# Reading an antibody interface on the SecDF P1 head

An arginine on a target loop, held between acidic side chains from both antibody chains, marks this binding site. The target is a SecDF P1 head subdomain-containing protein from Erwiniaceae, and the binder is an antibody Fv. All structures and binding effects here are computed, and only experiments could confirm them.

Target sequence: MLKSALFLAALLSPFASVAGPGSFIFEVNGTKETYSPGCIKSISYVPNDEVDSENVDFTLRNECGKKLFVNTKQNIGKKLSIYYKGNLLSSATIVSVLRNTFRISSKEMPRIVLMQLLYDYGVKRN

Starting Fv: VH: QVQLVQSGAEVKKPGASVKVSCKGSGYTSTIYEYHWVRQAPGQRLEWIGEIVQYTGETKYNQKFKGRVTLTVDISASTAYMELSSLRSEDTAVYYCARQDQNYNGEIWGQGTLVTVSS VL: DVVMTQSPLSLPVTPGEPASISCRSSQSPLDSDDTPIVNWYLQKPGQSPQLLIYGNSFRYSGVPDRFSGSGSGTDFTLKISRVEAEDVGVYYCMQLSYDTDTFGQGTKVEIK

H: and L: mark heavy- and light-chain residues, numbered sequentially along each chain; target residues have no prefix. Initially, H:Glu50 and L:Asp101 form salt bridges with that arginine, Arg99. Each variant is built on and compared with the incumbent, the best design so far.

## 1. H:Y103L

H:Tyr103 in CDR-H3 rests against Val95. What happens with leucine there?

The ranking hardly moves, and the incumbent stays. Leucine touches Val95 and Ser96, suggesting that this contact needs no aromatic ring.

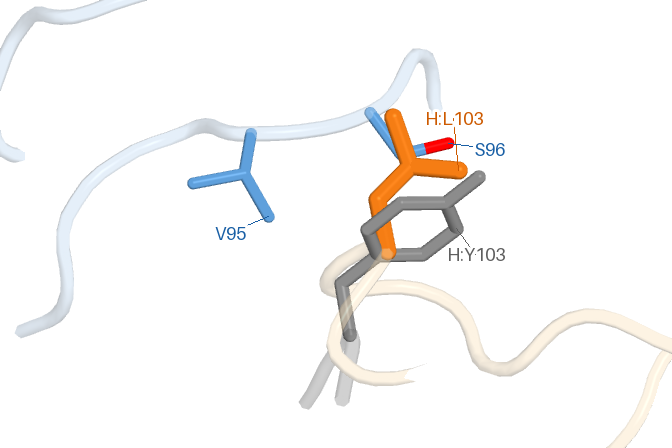
H:Y103L near Val95 and Ser96, with the old binder overlaid on the new pose (old side chain gray, new orange, target blue). Here and below, any dashes link polar atoms that lie close in one sampled model; the text goes by what most predictions agree on, which may be fewer bonds.

## 2. L:Y98F

L:Tyr98 in CDR-L3 lies against helix residues Gly65, Lys66 and Phe69, and hydrogen-bonds to Arg99 and Asn100. What does removing its hydroxyl do?

The variant ranks far worse and yields no reliable pose. Lost hydrogen bonding may contribute, but there are no modelled contacts to explain so large a drop.

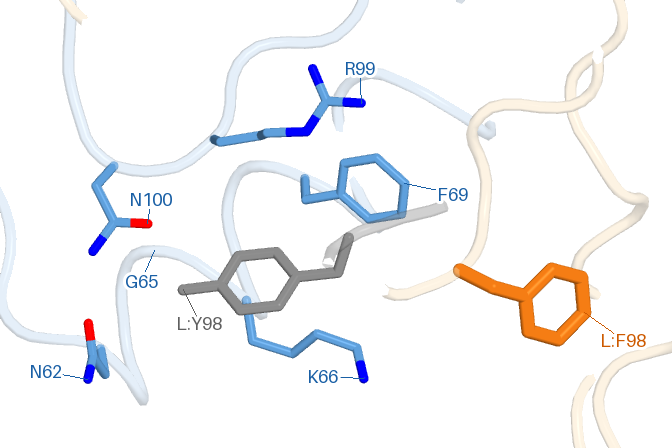
L:Y98F overlaid on the earlier pose, beside Lys66, Phe69, Arg99 and Asn100.

## 3. H:I31F + H:G105R

Neither H:Ile31 in CDR-H1 nor H:Gly105 in CDR-H3 steadily touches the target. How do phenylalanine and arginine compare?

Together they are expected to enhance affinity greatly, and both are carried forward. H:Phe31 packs against strand residues Asp57, Thr101, Phe102 and Arg103, while H:Arg105 makes no lasting contact. The ring's packing is a plausible cause, but neither substitution is tested alone.

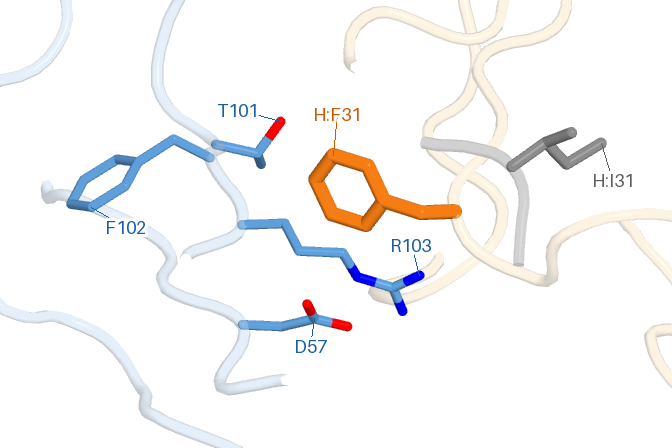
H:I31F with Asp57, Thr101, Phe102 and Arg103.

## 4. L:S97D

L:Ser97 in CDR-L3 makes a backbone hydrogen bond to Arg99. Does aspartate change anything?

It is predicted to stabilize the complex and joins the incumbent. The backbone bond persists, and neighboring L:Tyr98 gains packing on Asn100. Extra negative charge near Arg99 may help, although no new salt bridge appears.

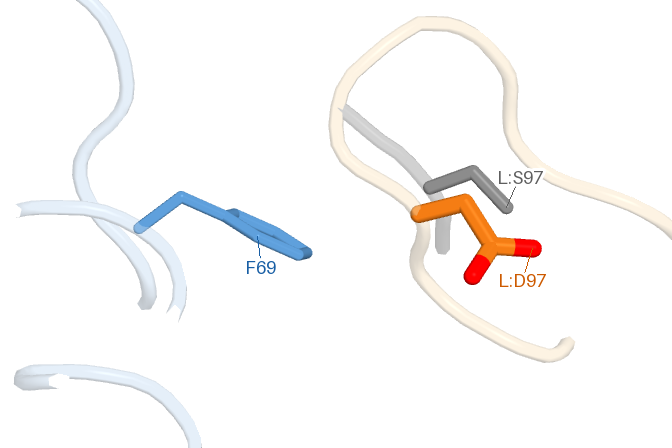
L:S97D with Phe69.

## 5. H:F31Y + L:T35S

H:Phe31 covers Asp57 and Thr101 through Arg103, while L:Thr35 in CDR-L1 hydrogen-bonds to Lys73 and Gln74. What follows when the first gains a hydroxyl and the second loses a methyl?

Predicted binding is about the same, so neither is kept. H:Tyr31 adds hydrogen bonds to Thr101 but leaves Asp57, and L:Ser35 holds Lys73 but releases Gln74. Gains and losses may cancel.

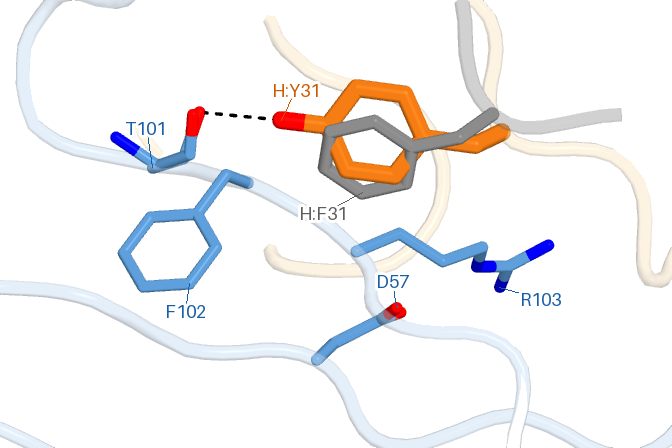
H:F31Y with Asp57, Thr101, Phe102 and Arg103.

## 6. L:G55K

L:Gly55 in CDR-L2 only grazes Ile76. How does lysine fare?

The modelled interaction gets much weaker. Lysine packs on Ile76 and hydrogen-bonds to the Val95 backbone, while CDR-L1 contacts rearrange. Crowding a long, charged side chain against hydrophobic residues probably costs more than those contacts repay.

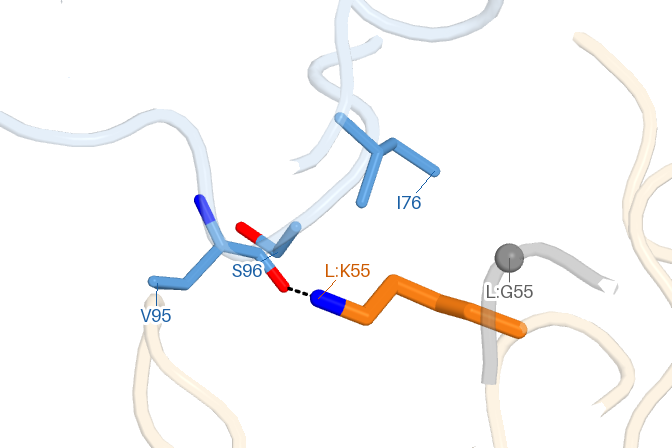
L:G55K with Ile76, Val95 and Ser96.

## 7. H:Q99L

H:Gln99 in CDR-H3 just brushes Ser96. What if it becomes leucine?

Expected affinity is essentially unchanged, and glutamine stays. Leucine finds no steady partner, so this position seems to contribute little in the incumbent.

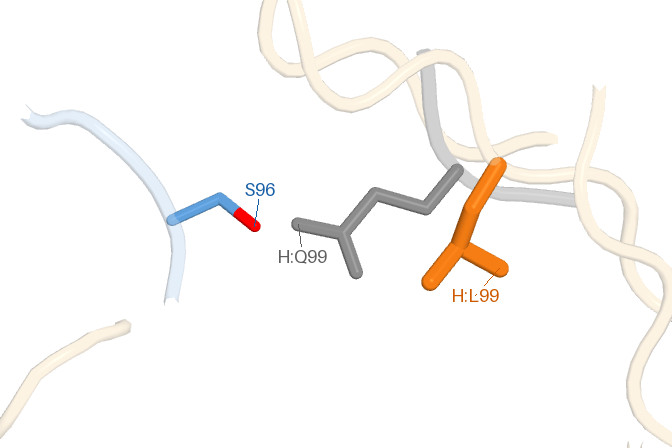
H:Q99L with Ser96.

## 8. H:Q101R

H:Gln101 in CDR-H3 leans on Leu98. What is the effect of arginine?

This variant is predicted to bind more weakly. Arginine hydrogen-bonds to the Val97 backbone but sits close to Arg99, where repulsion between like charges probably outweighs the bond.

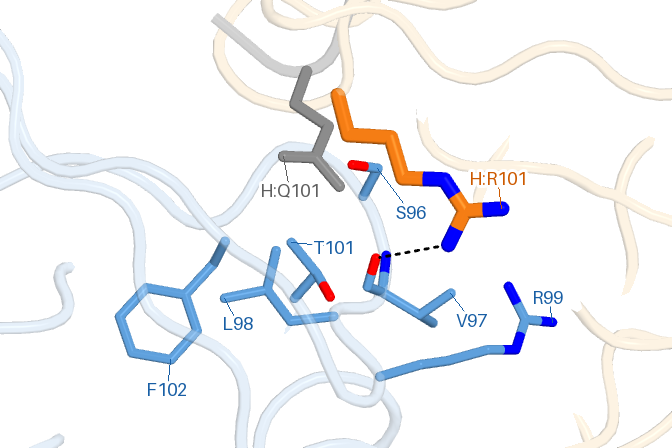
H:Q101R with Val97, Leu98 and Arg99.

## 9. L:Y98S

L:Tyr98 now contacts Asn62, Gly65, Lys66, Phe69, Arg99 and Asn100. How does serine, with a hydroxyl but no ring, compare?

It is expected to reduce affinity. Only the Lys66 and Phe69 contacts survive, suggesting that serine is too small to span the helix and the Arg99 loop.

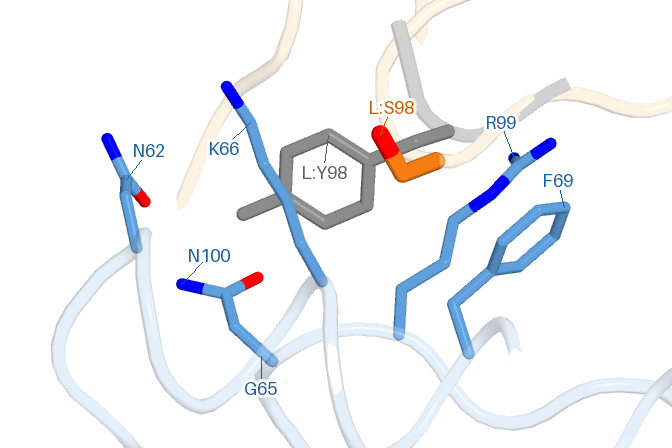
L:Y98S with Asn62, Lys66, Phe69, Arg99 and Asn100.

## 10. H:Y32F

H:Tyr32 in CDR-H1 touches Thr101 through Arg103 in the starting design but has no steady contact in the incumbent. What does phenylalanine do here?

The variant is predicted to bind more tightly and becomes the incumbent. H:Phe32 packs on Asp57, Thr101, Phe102 and Arg103, partly taking over from H:Phe31, which gains a backbone hydrogen bond to Arg103. Without a hydroxyl to accommodate, the ring may settle more easily against the strands.

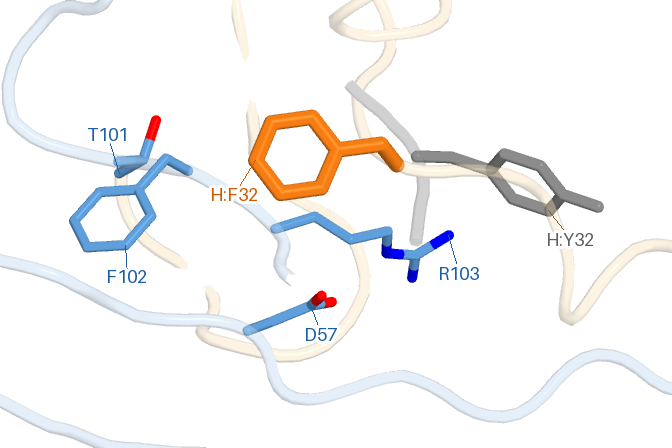
H:Y32F near Asp57 and Thr101 through Arg103, with the old binder overlaid on the new pose.

## 11. L:D34L + L:D97Q

L:Asp34 in CDR-L1 forms a salt bridge with Lys73 and touches Gln74; L:Asp97 makes a backbone bond to Arg99. What happens when both become neutral?

The pair ranks far worse, and no dependable pose emerges. Losing two negative charges beside basic target residues is a possible cause, but the substitutions' separate effects are unknown.

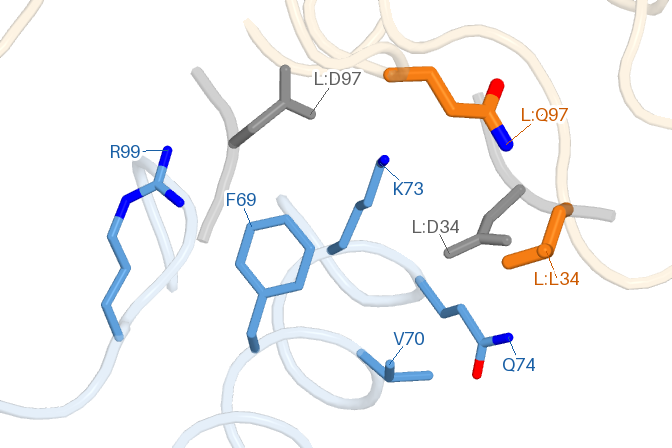
L:D34L + L:D97Q with Phe69, Lys73, Gln74 and Arg99.

## 12. H:F32P

H:Phe32 lies across Asp57 and Thr101 through Arg103. How does proline perform in its place?

It is predicted to destabilize the complex severely. Proline only skims Thr101, and the salt bridge from H:Glu50 to Arg99 disappears. Besides removing aromatic packing, proline may distort CDR-H1.

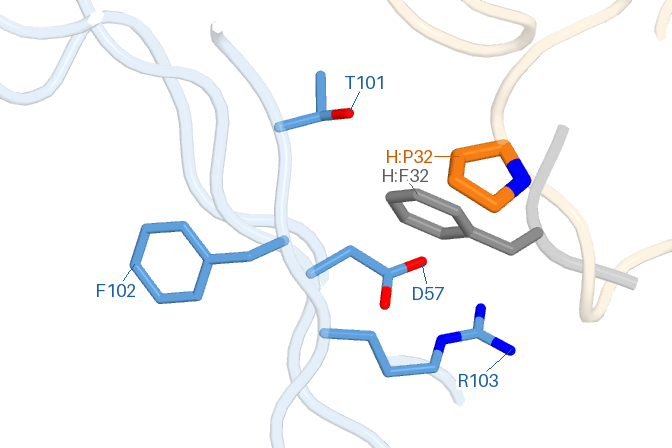
H:F32P with Asp57, Thr101, Phe102 and Arg103.

## 13. L:D34E

L:Asp34 pairs with Lys73 and rests on Gln74. Does a longer acid make a difference?

The variant ranks about level, and aspartate remains. Glutamate touches both residues without the salt bridge, so that exact pairing appears dispensable, at least while the charge is retained.

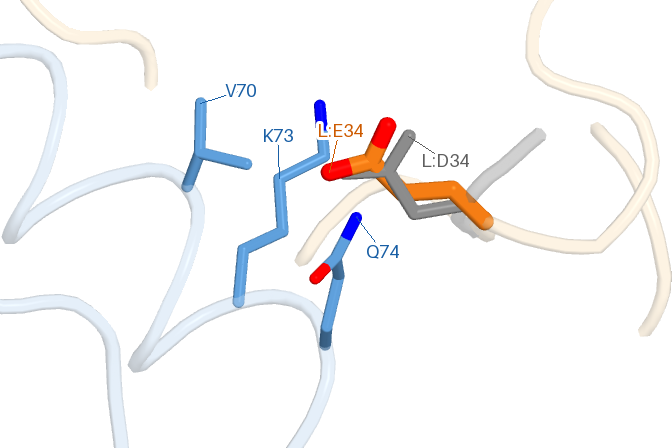
L:D34E with Val70, Lys73 and Gln74.

## 14. H:F32D + L:Y98F

H:Phe32 covers Asp57 and Thr101 through Arg103, while L:Tyr98 spans the helix and the Arg99 loop, hydrogen-bonding to Asn62. What do aspartate and phenylalanine bring?

The modelled interaction gets weaker. H:Asp32 has no stable contact, perhaps because Asp57 repels it, and H:Glu50 loses its salt bridge. L:Phe98 keeps the packing in this background but lacks the Asn62 bonds. Either substitution could contribute.

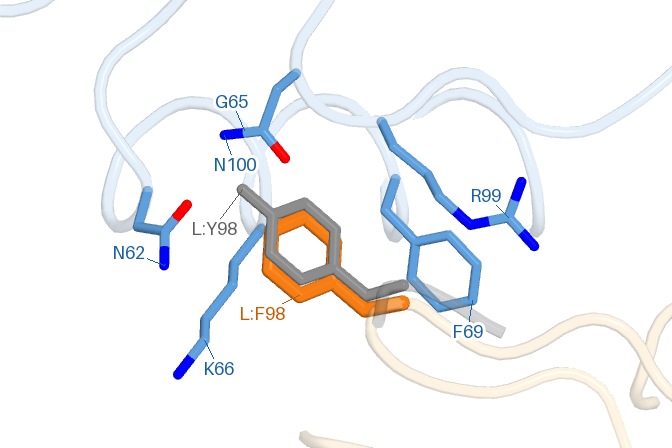
L:Y98F with Asn62, Lys66, Phe69, Arg99 and Asn100.

## The resulting design

Variant 10 is the best overall. It carries H:I31F + H:Y32F + H:G105R + L:S97D and ranks far better than the start, with a confidently predicted interface.

Final Fv: VH: QVQLVQSGAEVKKPGASVKVSCKGSGYTSTFFEYHWVRQAPGQRLEWIGEIVQYTGETKYNQKFKGRVTLTVDISASTAYMELSSLRSEDTAVYYCARQDQNYNREIWGQGTLVTVSS VL: DVVMTQSPLSLPVTPGEPASISCRSSQSPLDSDDTPIVNWYLQKPGQSPQLLIYGNSFRYSGVPDRFSGSGSGTDFTLKISRVEAEDVGVYYCMQLDYDTDTFGQGTKVEIK

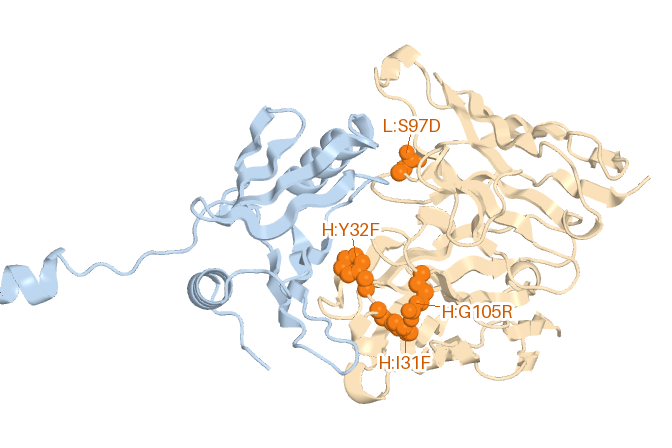
The whole final complex, with the target pale blue, the binder pale orange and side chains that differ from the start as orange spheres.

## What this target wants

The predictions favor acidic surroundings for Arg99: salt bridges from H:Glu50 and L:Asp101, with L:Asp97 nearby. They also favor aromatic rings on two surfaces. H:Phe32, beside H:Phe31, covers the strands around Thr101, and L:Tyr98 meets the helix, apparently using both ring and hydroxyl. Hydrophobic L:Ile37, L:Tyr54, L:Phe58 and L:Leu96 cover Ile76, Val95 and Val97, while either acid serves at L:34 beside Lys73.

Leucine is tolerated at H:99 and H:103 without predicted gain. The predictions argue against arginine at H:101, lysine at L:55, proline at H:32, phenylalanine or serine at L:98, and neutralizing L:34 and L:97 together.